Client: How does a nanobody hold a patch of greasy and aromatic side chains bordered by charges? My target is a bacterial ATP-binding protein, and the site is largely helical.

Target sequence: MLVSKPMPVITLNRPTIIYLYGLPGSGKSFLARSLVEVISAAHVSADRLRGELFARPRYDTQEEAIINHLMSYIAGEFLRTGVSVVFDTNAARFSQRRQIRDLARKHKADHLLVWLQIDHETAYGRTQQRDRRTTDEKFAQVMTKNIFDNKVVGMQNPKEESYVVVSGKHSFTSQKSALLNKLYQMGLVGSGTVQTNITKPGLVNLVPNPSAGRVDMSRRGITIE

Starting nanobody: QVQLVESGGGLVQAGGSLRLSCAASGSNLRHNNVGWYRQAPGKERELVAAIFFGKLTFYADSVKGRFTISRDNAKNTVYLQMNSLKPEDTAVYYCNFRQFGRPEGGLLSANYWGKGTPVTVSS

Structure prediction before any mutation:
Amino acid sequence: MLVSKPMPVITLNRPTIIYLYGLPGSGKSFLARSLVEVISAAHVSADRLRGELFARPRYDTQEEAIINHLMSYIAGEFLRTGVSVVFDTNAARFSQRRQIRDLARKHKADHLLVWLQIDHETAYGRTQQRDRRTTDEKFAQVMTKNIFDNKVVGMQNPKEESYVVVSGKHSFTSQKSALLNKLYQMGLVGSGTVQTNITKPGLVNLVPNPSAGRVDMSRRGITIE
Amino acid sequence: QVQLVESGGGLVQAGGSLRLSCAASGSNLRHNNVGWYRQAPGKERELVAAIFFGKLTFYADSVKGRFTISRDNAKNTVYLQMNSLKPEDTAVYYCNFRQFGRPEGGLLSANYWGKGTPVTVSS
């Protein structure tokens, strides 16, 4: 029995760059791969780019500078053409996050920082259990404890910055709900109308006949914070 | 259509030098990404040197300090100066031209190769 493939990905109302922050092993690339199956966006992956360019990546300062520049250039080209981006690299430092926001602003795009939170032990354990048969994970840096700890020391948690938090331990279904709700609050998802279906209750789809279909009432009130 | 023609390969003794050239037609190299790859028998093709966006250079560790990539925009040509050659540098050298960031092409929108120019370094 074949399952028919669902058609729609959600097109955001304005081009948006979604960028990620979290421990190595927090599930950033998995979230990125999963998210582009739900929203119309380009998956701009540092690990994939590195694997396509270098036969034996060194992960040194020179390579990181090249990859960071390419990531920003590629993301900018997508945004310039109206395509949203999932920016799949760890935006570990405040200066990097500011550069990503500046890139979005340059192209009149929105930006959303996603903080994947998880405990250190679980994150490290996942870096040791990666399935390297997939394209992106086969290019991920092999992580010794020392490398992991050094990367964590270099991270700067967001402060005075806007972000949405998702659990790195939860399934994508749970993460998706949080992300779509935030995108809706930003005006990026859903109809621009209030579903003004007139009315009353029976309002929009009140009614009339069953073949009128199902109306998705994903409206949102402003709920603060 | 982009075409790339390499020249300058050949046989050279260890310690010697060669200068590879790659003439491009059908596209302007000025604002694009150019590089040299090599493939030795039985090995994967590897990036040896590249210029990204006209200014960011890359060199593989095995050639750093010995090889220099450059370009002449007026001649639409990319060069690889190879000094202090070693037998391990024996390979077919390919010129490469890349474009990034096209929606239909994923991260790499276009990737053009020359036919290659063989280099043999004898001991």

Consultant: It has to cover the nonpolar surface without stranding polar groups. At the start, CDR2 and CDR3 supply mostly phenylalanines and leucines, while framework D61 pairs with target R58. Numbering runs sequentially along each chain, not by an antibody scheme. All structures and outcomes here are model predictions, untested by experiment.

Client: Take that nanobody as the template, meaning the best design so far. Any binding penalty from L56V?

Consultant: Yes, a penalty is predicted. Binder L56, in CDR2, rests against target H69. Valine is shorter and branches nearer the backbone, so it may not reach, but this candidate has no reliable pose to check.

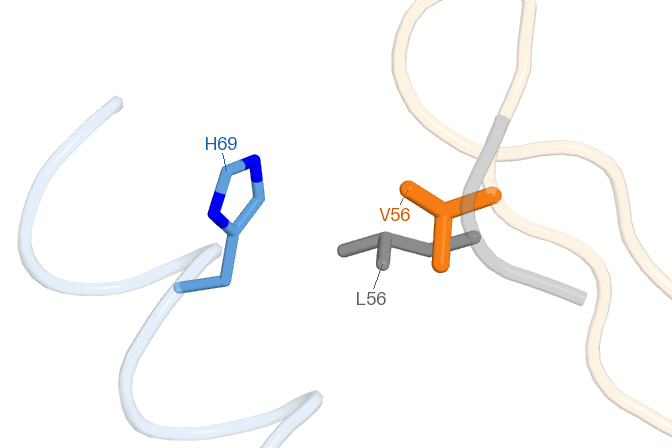
L56V beside target H69, with the old side chain gray, the new one orange and target residues blue. These views use one predicted model apiece and draw its polar contacts as dashes; the discussion ignores those that don't recur across predictions.

Client: How is the thermodynamic favourability of binding affected by L56F, F100W and L108F together?

Consultant: It is predicted to go down. Binder F56 still meets target H69. In CDR3, F100 lies against target L49, L53, L70, Y73 and I74, whereas tryptophan loses L53 and Y73. Binder residue 108 trades target E52 for L49. The pose moves, bringing binder D61 near the like-charged target D60. Bulkier rings may fit poorly, though no single substitution can be blamed.

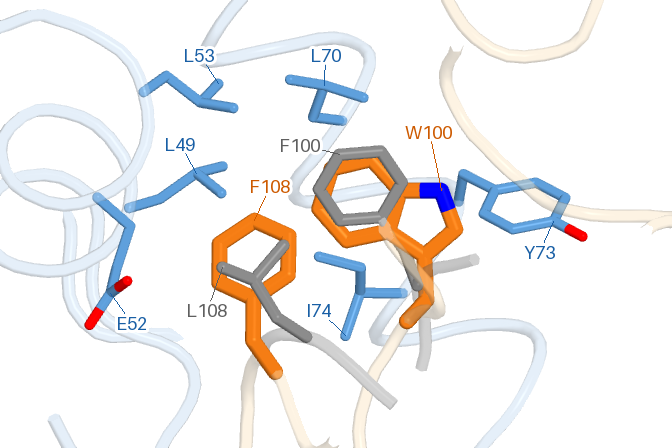
F100W and L108F among target L49, E52, L53, L70, Y73 and I74.

Client: Could F100M alone cost the binder some of its grip?

Consultant: Yes, the modelled grip loosens, and no dependable pose emerges. Methionine is nonpolar too, but a flexible chain probably cannot cover that cluster of target side chains as a flat ring does.

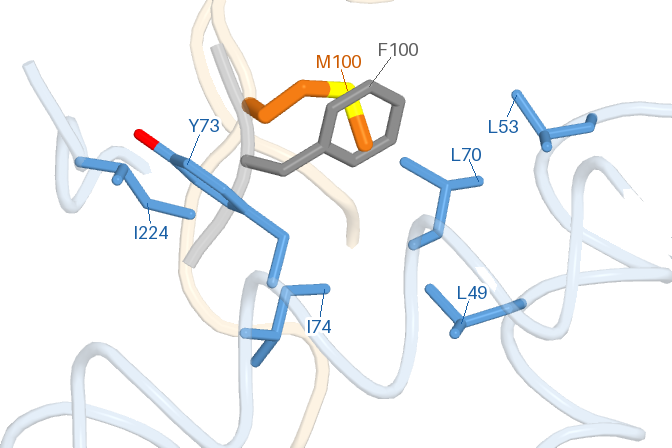
F100M with target L49, L53, L70, Y73 and I74.

Client: Does F52W damage the interface?

Consultant: Yes, predicted binding suffers. Binder F52, in CDR2, nestles against target L53, I66 and L70. With tryptophan the placement becomes uncertain, so I can only infer that the larger ring is a poor match for that space.

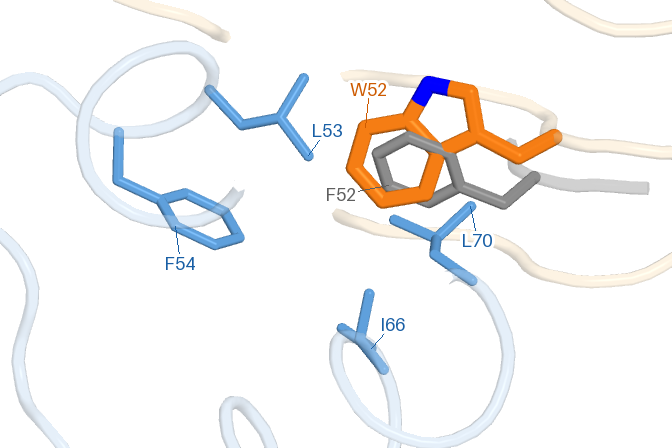
F52W with target L53, F54, I66 and L70.

Client: Is the candidate with F52L, Y59W and G106F going to bind worse?

Consultant: Yes, far worse in the prediction, with no trustworthy pose. The binder gives up its ring at 52 and adds bulk at CDR3 G106, which only grazes target F78. Binder Y59 hydrogen-bonds to target R58 through its backbone, which tryptophan could in principle preserve. The three effects cannot be separated.

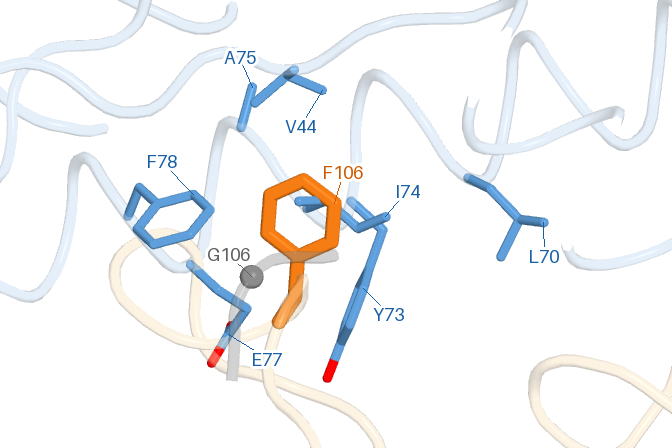
G106F laid onto the earlier pose, near target V44, I74, E77 and F78.

Client: Any penalty from combining F52L, L56K and F100I?

Consultant: Yes, a large predicted one, and the pose is unresolved. Both binder rings that touch target L70 become aliphatic, and a charged lysine replaces the leucine against target H69. Lost nonpolar packing is a plausible cause.

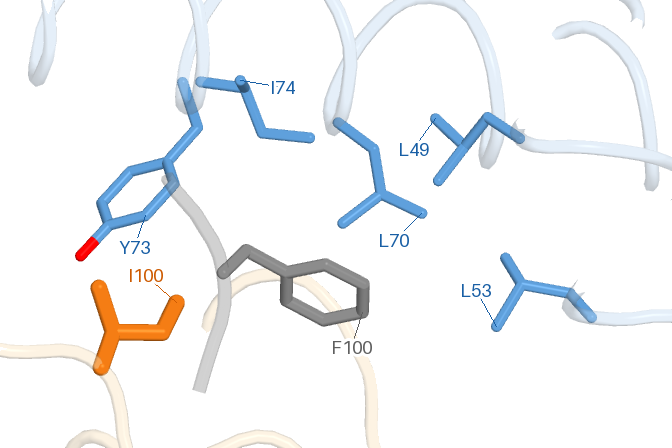
F100I laid onto the earlier pose, with target L49, L53, L70, Y73 and I74.

Client: What does G105V do to the favourability of binding?

Consultant: The computed favourability goes up, and this becomes the template. Neither glycine nor valine at this CDR3 position keeps steady contact with the target, so direct contacts don't explain it. The pose shifts, perhaps because valine restricts the shapes the loop can take.

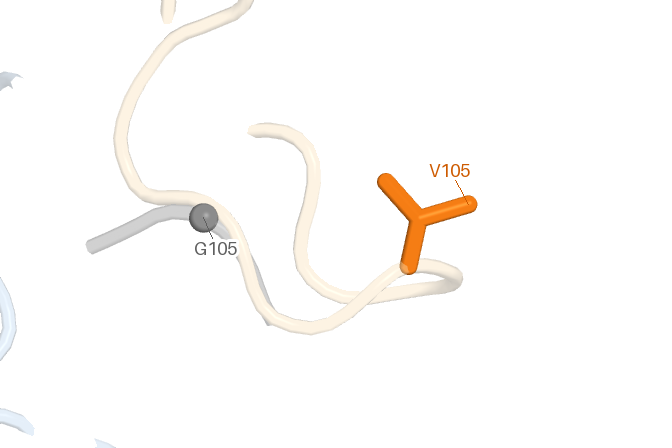
G105V, with the old binder laid onto the new pose and no target residue close enough to draw.

Client: Could adding F58M, F100K and P103E weaken the grip?

Consultant: Yes, it is expected to loosen greatly, with no credible pose. In this template, CDR2 F58 touches target F54, R58, E63 and I66. Binder F100 covers target L70, Y73 and I74, and CDR3 P103 meets target E77, F78 and T81. Burying lysine in a greasy patch and putting glutamate near another glutamate both look costly, although neither is isolated here.

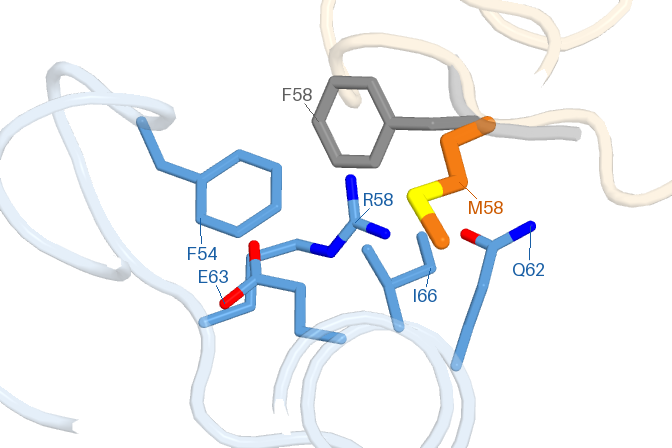
F58M laid onto the earlier pose, with target F54, R58, Q62, E63 and I66.

Client: Can you tell me whether H31I harms the interface?

Consultant: No harm is predicted; binding likely benefits, so I31 joins V105 in the template. This CDR1 position has no lasting target contact before or after. The pose adjusts again, but the contacts leave the gain unexplained.

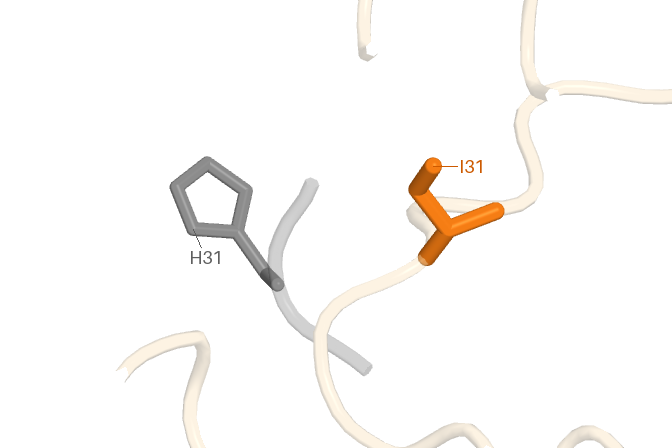
H31I, with the old binder laid onto the new pose and no target residue near enough to show.

Client: Will the candidate carrying F53P, G54E and R102L bind worse?

Consultant: No, it is predicted to bind better, and all three enter the template. In CDR2, F53 lies on target H69, L70 and Y73. Proline keeps the packing on L70 and Y73 and hydrogen-bonds to H69 through its backbone. Binder G54 has no steady contact, while glutamate hydrogen-bonds to target H69 and leans on both H69 and Y73. CDR3 residue 102 only brushes target F78 either way.

As the pose shifts, binder N32 gains a hydrogen bond to target Y73, and framework E44 a salt bridge with target R56. Binder T57 loses its backbone bond to target Q62, and binder F58 leaves target R58 and E63. The new polar pairings may outweigh those losses, but the credit belongs to the set.

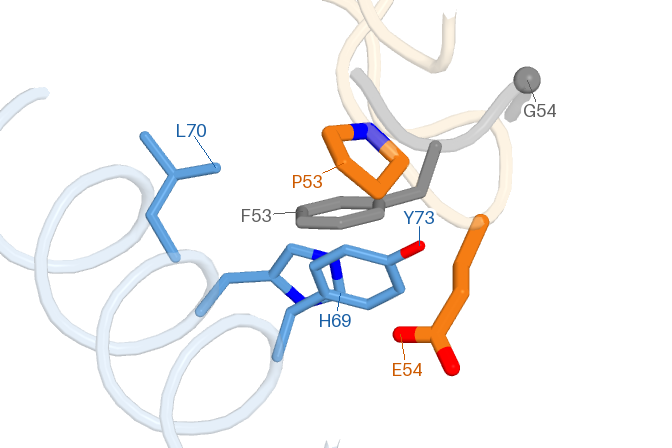
F53P and G54E with target H69, L70 and Y73, the old binder laid onto the new pose.

Client: Is there a binding penalty from R98K, P103R and E104G?

Consultant: Yes, a heavy one is computed, with a different pose. CDR3 R98 forms a salt bridge with target E52; lysine instead bonds to that residue's backbone and touches target L53. Binder P103 sits on target F78 and T81, whereas arginine merely skims target P201 and G202. Binder residue 104 goes from no stable contact to grazing target K200 and P201. Losing the bridge and the proline's packing together may unseat the loop.

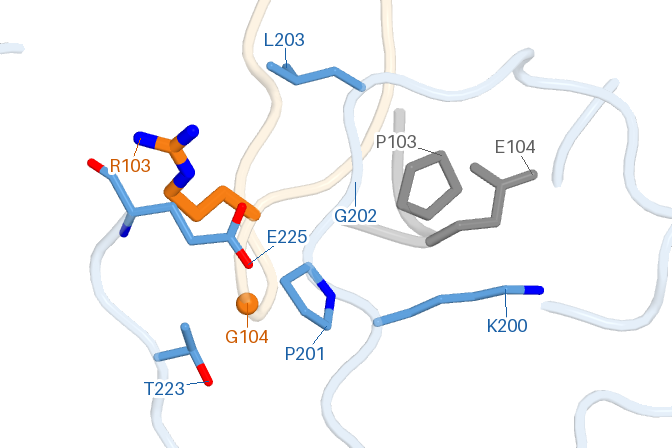
P103R and E104G near target K200, P201 and G202, the old binder laid onto the new pose.

Client: How does F52I affect the favourability of binding?

Consultant: It drops sharply in the prediction. Isoleucine keeps target I66 and L70 but loses L53, which binder L47 now touches. The pose moves, and binder E54 loses its hydrogen bond to target H69 and its packing on Y73. Since tryptophan also fares worse, as do both leucine-containing candidates, I infer that phenylalanine's shape matters here beyond its greasiness.

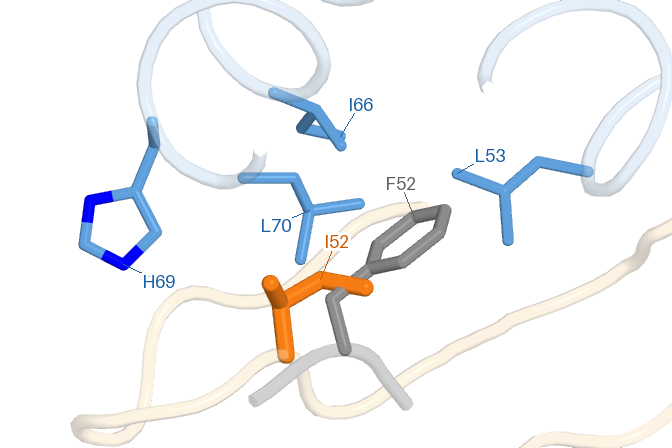
F52I with target L53, I66, H69 and L70.

Client: Could Y112R cost any grip?

Consultant: Yes, much of the predicted grip, and no convincing pose remains. Binder Y112, at the end of CDR3, scarcely touches target V215, which is too little to explain this. The tyrosine might support the loop itself.

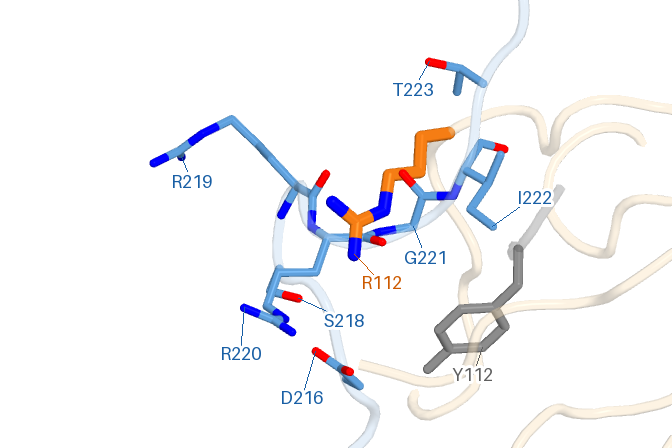
Y112R laid onto the earlier pose, near target D216, S218, R219 and R220.

Client: Would R98Y damage the interface?

Consultant: Yes, modelled binding suffers badly. The salt bridge to target E52 disappears, tyrosine finds no steady partner, and the pose shifts. The lysine candidate also loses that bridge, which suggests that arginine's reach and forked, charged tip suit this glutamate.

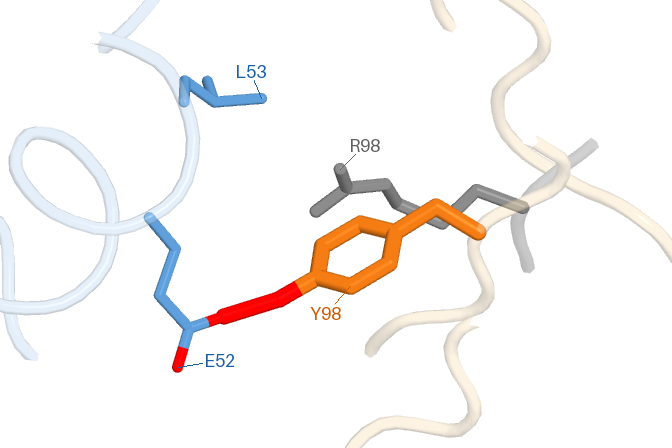
R98Y with target E52 and L53.

Client: Is the candidate with P53N, A110I and Y112L going to bind worse?

Consultant: Yes, it is expected to be far worse, and its pose is uncertain. Binder P53 packs against target L70 and Y73, where asparagine would be more polar and less rigid. CDR3 A110 rests on target M217, where isoleucine may crowd. Binder Y112 is replaced too, so the cause stays open.

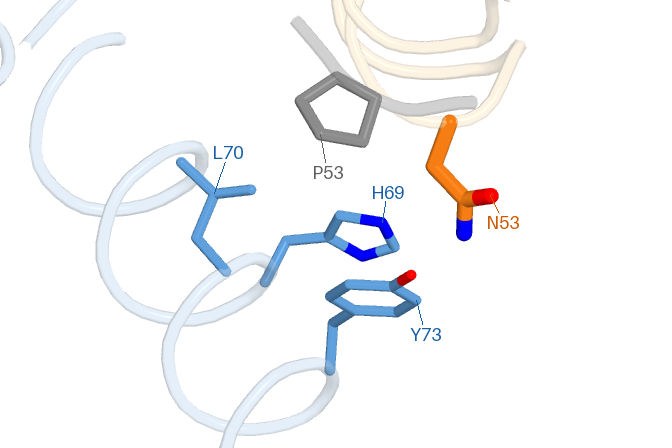
P53N with target H69, L70 and Y73.

Client: Which design comes out best overall?

Consultant: The template carrying H31I, F53P, G54E, R102L and G105V. It is predicted to bind far better than the start, with a confidently modelled interface.

Final nanobody: QVQLVESGGGLVQAGGSLRLSCAASGSNLRINNVGWYRQAPGKERELVAAIFPEKLTFYADSVKGRFTISRDNAKNTVYLQMNSLKPEDTAVYYCNFRQFGLPEVGLLSANYWGKGTPVTVSS

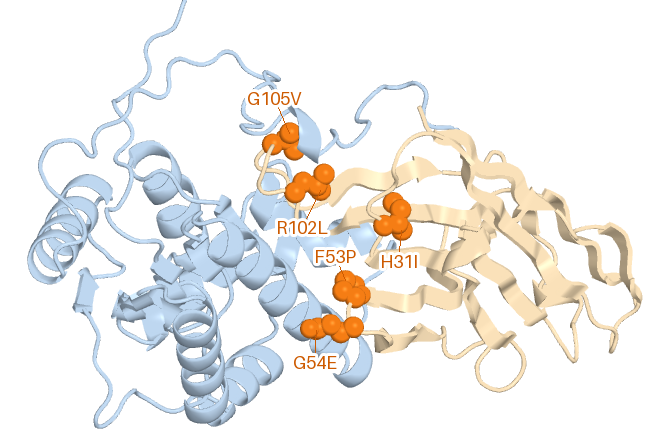
The final complex, with the target pale blue, the binder pale orange and side chains that differ from the start as orange spheres.

Client: So what does this target want from a binder?

Consultant: The predictions favor a nonpolar core with matched polar partners around it. That means phenylalanine at binder 52, against target L53, I66 and L70, and at binder 100, against target L49, L70, Y73 and I74. Binder L56, F58 and P103 extend the packing. At the edge, they favor binder R98 paired with target E52, and P53 with E54 at target H69. Binder N32 bonds to target Y73, while binder E44 and D61 meet target R56 and R58, though none of these is varied.

Away from steady contact, they favor binder I31 and V105. They argue against resizing the two central rings, shortening L56, giving up the R98 salt bridge or replacing Y112, and more tentatively against putting charges on the greasy patch.